A loop histidine, with two acidic binder side chains hydrogen-bonded to it, was the landmark of this site on a DUF2835 domain-containing protein from Gammaproteobacteria. All structures and binding outcomes described here were predicted by computer, and none came from an experiment.

Target sequence: MNTAIVNLYIPKDEYLKVYAGAAKSVHAISTDGRSIRFPAEILRKYVTHQGIDGRFAIYFDTNNRFQKIERI

Starting minibinder, 90 residues: SEIYKVLDKLFEYEKLSDKEIEELMKELKKLVKKILSEKEIEQIFKDFRKIARNWGVEVSDDDSIEEVAKKGKEYLPFFALLVEKKVENQ

Predicted structure:
């Protein structure tokens, strides 16, 4: 199982556009420099008045499929 | 402000019953009518229905916004953001 740490800042206007248009992937660069993509829907429970602003651990299985996300 | 107090509760949707959601939506409608035009309010409702449908909520055009809010409880923070955006553009 592989873990990527990302610092995400998605202003509310951008976050609304993602959800209003269609379910989309979020593209991020992990703190160790890897380019990763994950479904935008997994951030739904972390949205605030400012959109998304937080540090997250994203877990992948041995086939590099998304397993889960945690706010850290 | 009164409107932001109601909006804050939408972010804590997990704690809300269907009855509480209905009451909050009725209160919010009264508050936004003081600030926003009917056209702006209709656009907020339309946008929220679209978001709910994108994520698989069974929404018809005939559903009231209270019904959409109850069916799409997990998406209430998005409704709050839509309202904030319109209010802040006044």
């Amino acid at each position: 199982m592989n873990t990527a740490i990302v610092n995400l800042y998605i202003p509310k206007d951008e976050y609304l556009k993602v959800y209003a248009g269609a379910a989309k992937s979020v593209h991020a660069i992990s703190t160790d420099g890897r380019s990763i993509r994950f479904p935008a829907e997994i951030l739904r429970k972390y949205v605030t008045h400012q959109g998304i602003d937080g540090r997250f651990a994203i877990y992948f299985d041995t086939n590099n499929r998304f397993q889960k996300i945690e706010r850290i | 402000s009164e409107i932001y107090k109601v909006l804050d509760k939408l972010f804590e949707y997990e704690k809300l019953s269907d009855k509480e959601i209905e009451e909050l939506m009725k209160e919010l409608k009264k508050l936004v009518k003081k600030i926003l035009s009917e056209k702006e309010i209709e656009q907020i409702f339309k946008d929220f229905r679209k978001i709910a449908r994108n994520w698989g909520v069974e929404v018809s055009d005939d559903d009231s916004i209270e019904e959409v809010a109850k069916k799409g409880k997990e998406y209430l923070p998005f409704f709050a953001l839509l309202v904030e955006k319109k209010v802040e553009n006044q």

That histidine was the target's H49, and its binder partners were D8 and E84. The binder's fifth helix lay across the target's nonpolar Y15, L16, Y19 and V47 and reached its charged K12 and D13. Each mutant was made from the best design so far and compared with it, and only improvements were carried forward.

The first mutant was Y13→F, at a binder loop tyrosine that grazed the target's R44 and K45. It ranked about the same. Phenylalanine, lacking the hydroxyl, rested more fully against both residues, to no evident advantage.

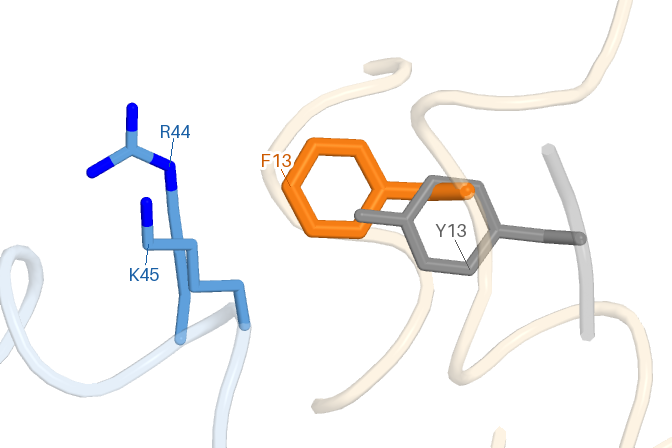
Y13→F beside target R44 and K45, with the old side chain gray, the new one orange and target residues blue. Only one of the repeated predictions is pictured each time, with dashes for its possible hydrogen bonds; a bond that most other predictions lack is treated as absent in the text.

P77→K replaced a fifth-helix proline that sat against the target's V47. The mutant ranked worse, and the model could not place it reliably. A long, charged side chain probably suited the nonpolar valine less than a compact ring did.

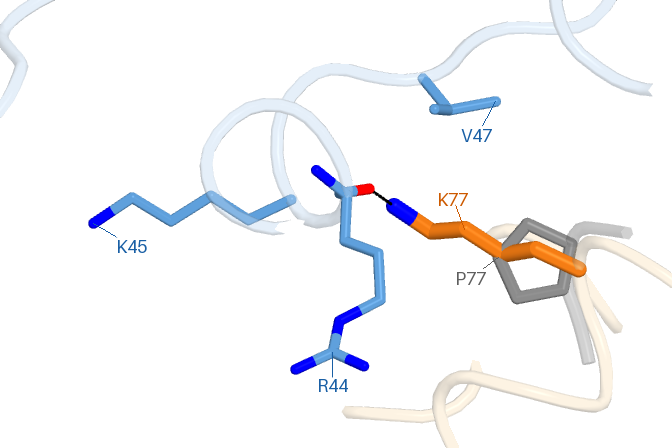
P77→K with target R44, K45 and V47.

Next door, F78→M changed a residue touching the target's Y15, L16, Y19 and R44. By the model, this mutant was far more likely to bind, and it became the best design so far. Methionine kept the first three contacts and traded R44 for the target's V47. Its flexible, nonpolar chain may have fitted this patch better than a rigid ring.

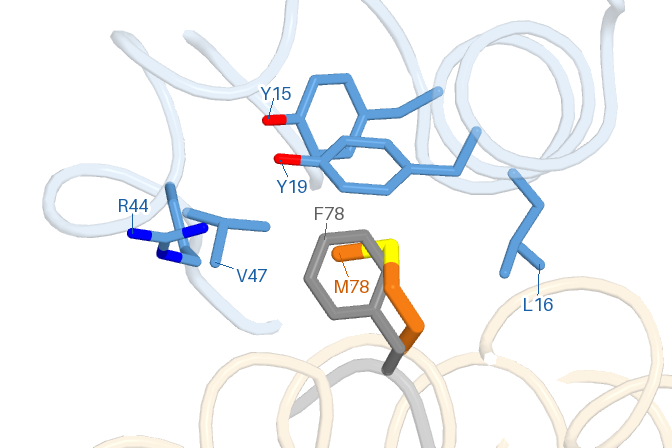
F78→M among target Y15, L16, Y19, R44 and V47.

A80→V enlarged a fifth-helix residue that had no lasting contact with the target. The ranking hardly moved. Valine only brushed the target's H49, and a salt bridge gained between binder E74 and target R44 brought no apparent benefit.

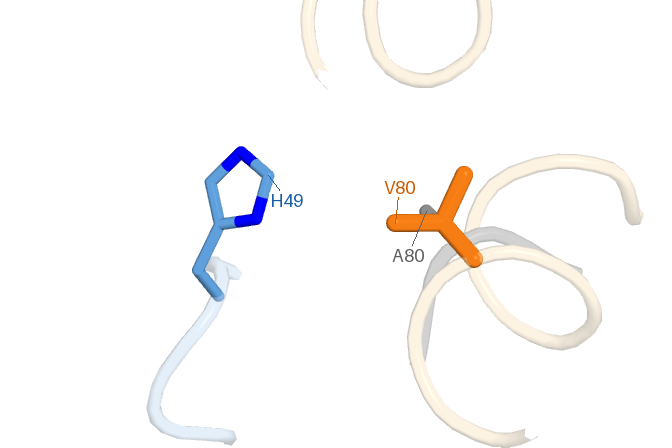
A80→V near target H49.

In E14→D + W55→Y, the loop glutamate had no regular target partner, while the third-helix tryptophan lay against the target's Y19, K24 and E41 and hydrogen-bonded to the Y19 backbone. The pair ranked lower. D14 stayed unengaged, Y55 lost the hydrogen bond and the E41 contact, and binder I51 parted from target A20. Either replacement could have been responsible.

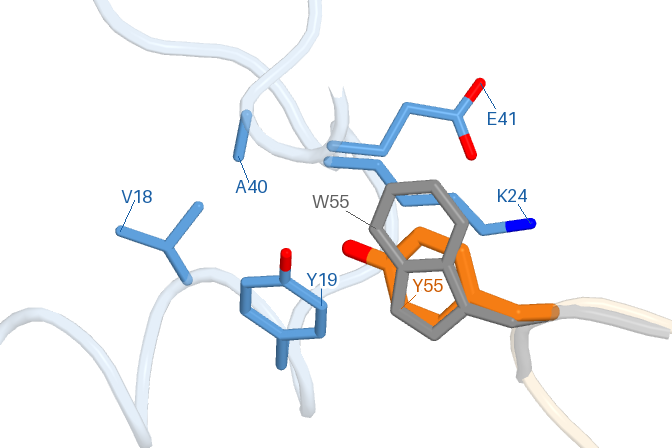
W55→Y with target Y19, K24 and E41.

L81→K altered a fifth-helix leucine nestled among the target's K12, L16 and H49. This mutant was far less likely to bind, by the model, and no dependable bound arrangement emerged. Lysine presumably brought charge into a nonpolar contact, close to the already positive K12.

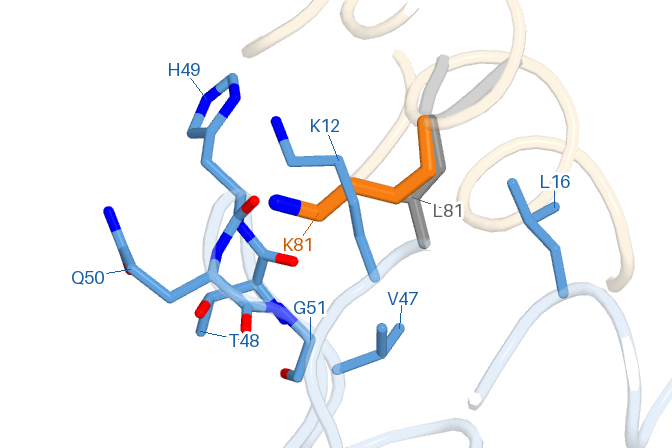
L81→K laid onto the earlier design's pose, with target K12, L16, V47 and H49.

In the first helix, L7→S replaced a leucine that only skimmed the target's H49. The mutant ranked higher, and serine was kept. It touched H49 just as lightly, but binder D8 now leaned against that histidine and binder E74 formed a salt bridge with target R44. The benefit may have been indirect, since serine's own contact did not explain it.

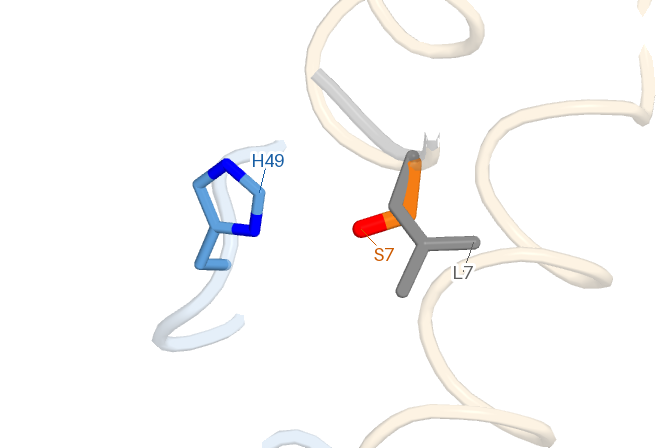
L7→S near target H49.

E88→L replaced a glutamate near the binder's C-terminus that formed a salt bridge with the target's K12. It was expected to reduce affinity sharply. Leucine scarcely reached K12, and binder N54 lost a hydrogen bond to the target's A20 backbone. New contacts between binder Y75 and target R44 apparently could not make up for the missing charge pair.

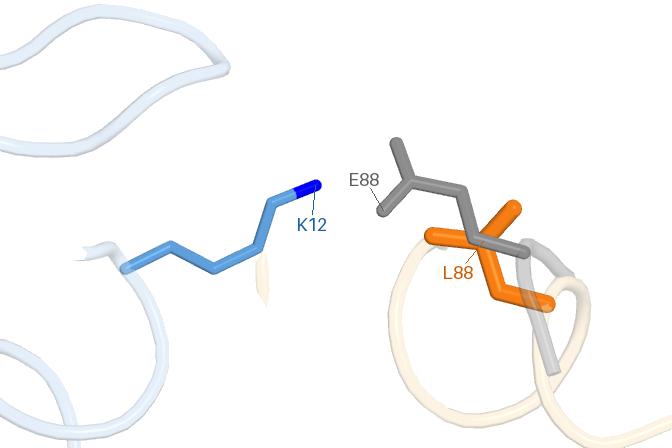
E88→L beside target K12.

K85→V + E88→P changed the same glutamate along with a lysine that rested on the target's D13. The result ranked worse. Valine touched the target's K12 and D13, proline made no sustained contact, and binder N54 again lost its bond to target A20. The lost salt bridge, proline's poor fit in helices or the valine could each have contributed.

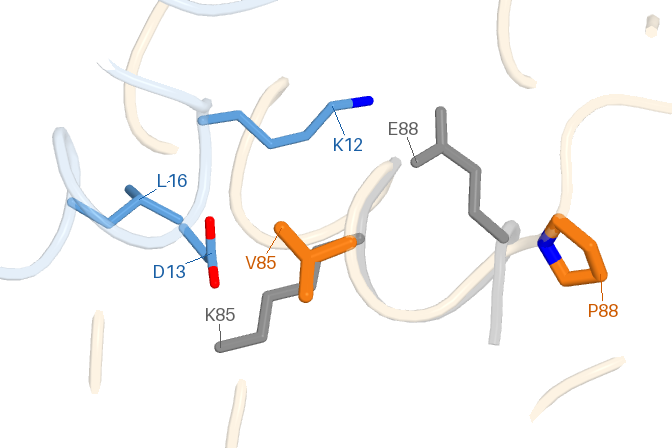
K85→V + E88→P with target K12, D13 and L16.

E84→K reversed the charge of a fifth-helix residue that paired with the target's K12 while touching and hydrogen-bonding to its H49. The mutant ranked far lower. Lysine still lay against both and bonded to the H49 backbone, but the salt bridge was gone. Contact alone seemed insufficient when a positive charge faced K12.

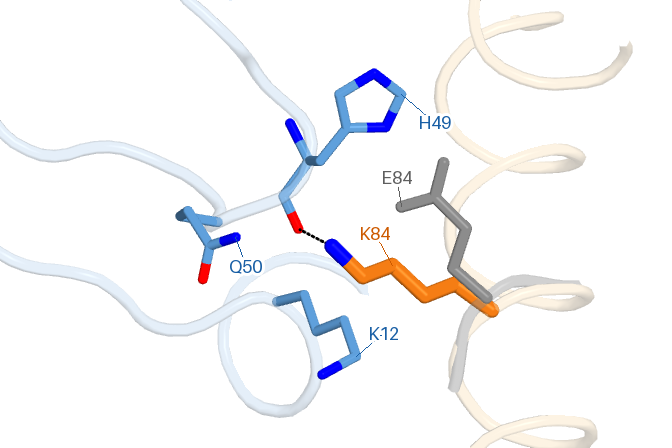
E84→K with target K12, H49 and Q50.

W55→E put an acid in place of the tryptophan that spanned the target's Y19, K24 and E41. Binding became less likely, by the model. Glutamate gained a salt bridge with K24 but lost the bond to the Y19 backbone and sat near the negative E41, while binder I51 left target Y19 and A20. Repulsion and reduced packing probably outweighed the new charge pair.

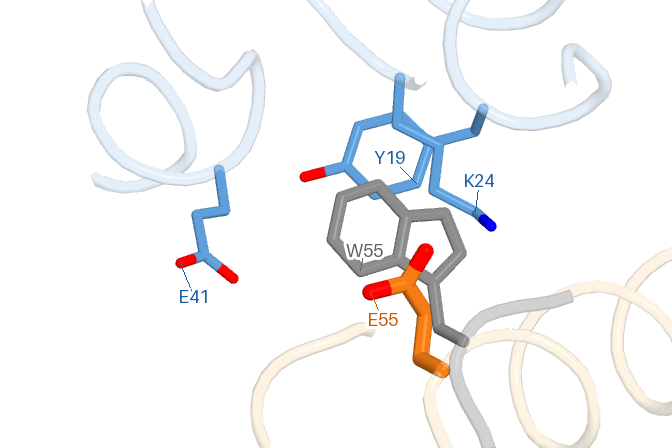
W55→E among target Y19, K24 and E41.

F11→L trimmed a first-helix residue lying on the target loop of V47, T48 and H49. Predicted affinity was essentially unchanged. Leucine met the same residues, suggesting that a ring was not required. Elsewhere, binder Y4 took over from D8 in pressing against H49, and binder L81 reached V47.

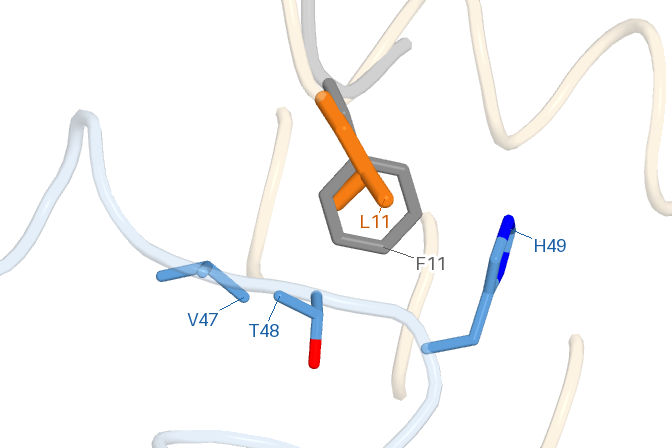
F11→L against target V47, T48 and H49.

With E88→Y, an aromatic ring replaced the glutamate paired with the target's K12. This ranked lower. Tyrosine found no stable partner, although binder Y4 gained contact with target H49. As with leucine and proline, the likely cost was the salt bridge.

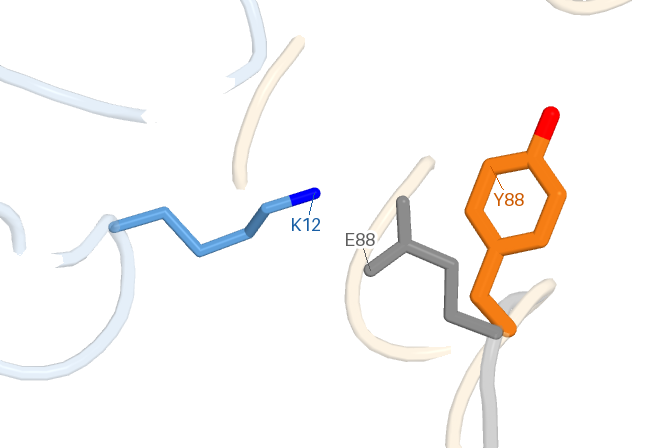
E88→Y near target K12.

D8→N + E84→Q made amides of both acids that hydrogen-bonded to the target's H49, the second of which also paired with its K12. The mutant ranked far worse, and its placement on the target was uncertain. Amides can still form hydrogen bonds, so the loss of charge was a plausible cause, though the two positions could not be judged separately.

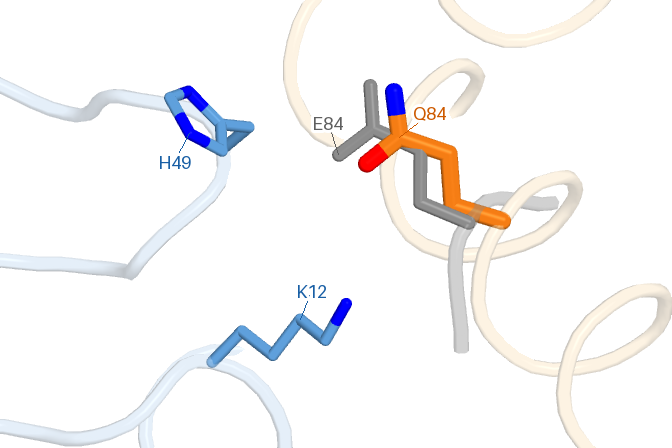
E84→Q with target K12 and H49.

Y13→F + W55→Y combined two replacements seen earlier. At this stage binder Y13 rested on target R44, while W55 touched target Y19, K24 and E41 and bonded to the Y19 backbone. The combination was expected to enhance affinity, and both replacements were carried forward. F13 extended to target K45, and Y55 kept the tryptophan's neighbours without its hydrogen bond. Binder Y75 gained a hydrogen bond to target E41, and binder Y4 and L81 reached target H49 and V47, respectively. The packing of D8 against H49 lapsed, as did the contacts of binder I51 and N54 with target A20. The interface may have settled differently as a whole, and neither replacement could be credited alone.

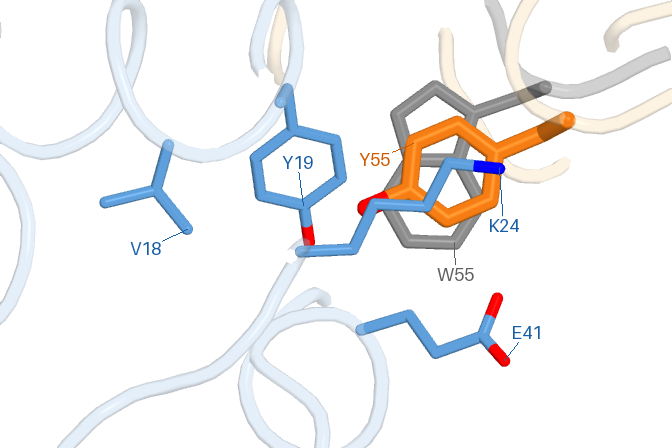
W55→Y with target V18, Y19, K24 and E41.

E42→N + E84→N changed a third-helix glutamate with no consistent target contact and the glutamate that linked the target's K12 and H49. The model found this mutant far less likely to bind. N42 remained uninvolved, and N84 only grazed H49, which binder L81 now touched. The lost salt bridge and hydrogen bond made position 84 the likelier cause.

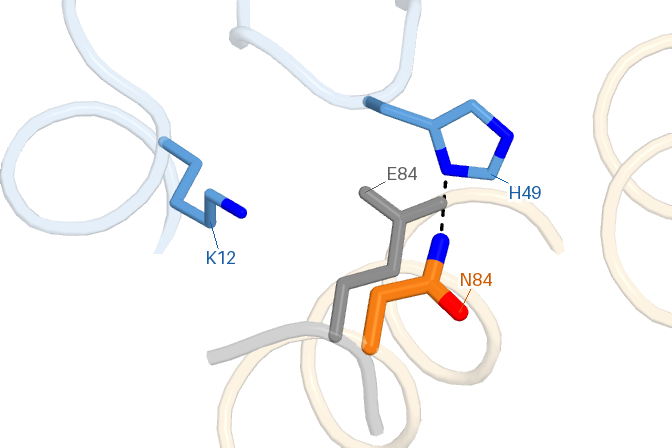
E84→N with target K12 and H49.

E14→D, on its own, shortened a loop residue that by now lightly touched the target's K45. It ranked worse. Aspartate formed a salt bridge with K45, so the contacts did not account for the drop. The result suggested that this replacement had also weighed on the earlier E14→D + W55→Y mutant.

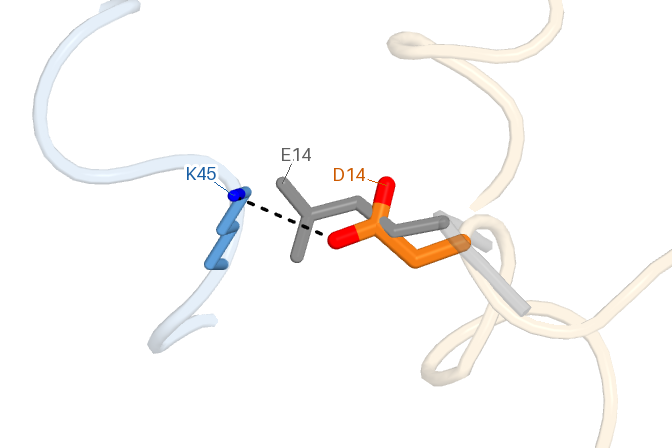
E14→D beside target K45.

E84→N was also made singly, replacing the glutamate bonded to the target's K12 and H49. A large loss of affinity was predicted. Asparagine made only glancing contact with either, though binder L81 again met H49. This replacement was thus enough for a steep fall without E42→N, probably because it gave up both charge and reach.

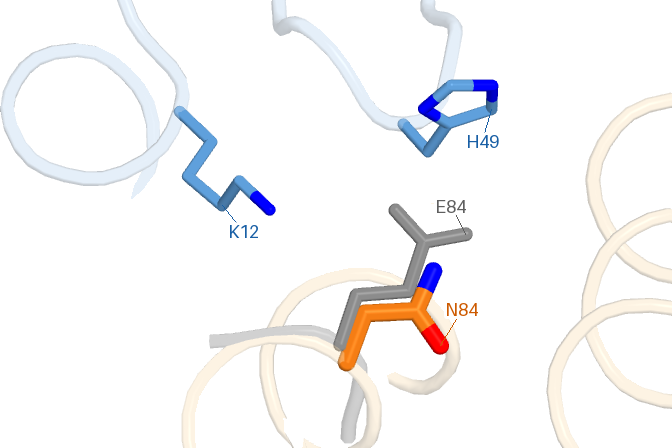
E84→N near target K12 and H49.

E84→D kept the charge facing the target's K12 and H49 but shortened the side chain by one carbon. The mutant ranked lower. Aspartate touched both and retained the hydrogen bond to H49, yet formed no salt bridge. Binder M78 and L81 gained contact with target V47 and H49, respectively, while binder F13 left target K45. The drop was smaller than with asparagine, suggesting that charge helped but that pairing with K12 also took glutamate's length.

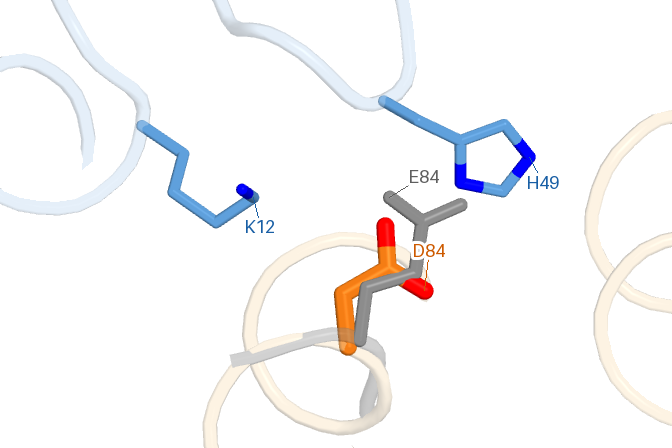
E84→D with target K12 and H49.

The best design overall carried L7→S + Y13→F + W55→Y + F78→M. It ranked far better than the starting design, and its interface was predicted with confidence.

Final sequence: SEIYKVSDKLFEFEKLSDKEIEELMKELKKLVKKILSEKEIEQIFKDFRKIARNYGVEVSDDDSIEEVAKKGKEYLPMFALLVEKKVENQ

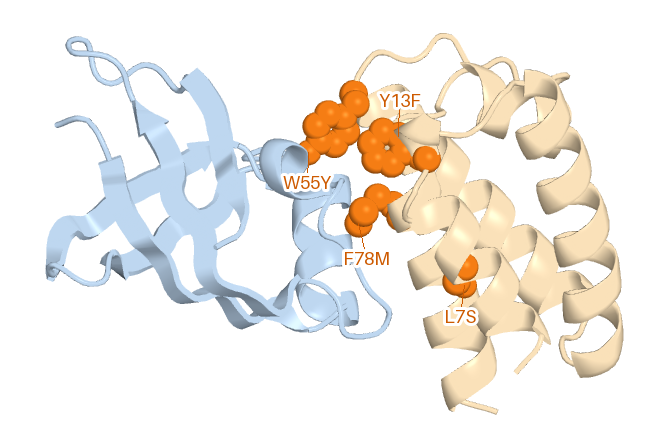
The whole final complex, with the target pale blue, the binder pale orange and side chains that differ from the start as orange spheres.

Against this target, the predictions favored a binder helix with a nonpolar centre and acidic residues toward its end. Methionine at binder position 78 covered the target's Y15, L16 and Y19, flanked by binder P77 and L81, neither of which tolerated lysine. Position 84 called for glutamate, apparently for both its charge and its length, to link the target's K12 and H49. Glutamate at 88 also paired with K12, and every mutant lacking it ranked lower.

Around that core, the model accepted phenylalanine or leucine at binder position 11 against the target's histidine loop, where binder D8 supplied a hydrogen bond. It preferred serine at 7, and phenylalanine at 13 together with tyrosine at 55. The changes to avoid were positive charge in the nonpolar centre, removal or shortening of the acids facing the target's K12, glutamate at 55 and aspartate at 14. Those last two each added a salt bridge and still lowered predicted binding, so a new contact was not in itself a sign of a better design.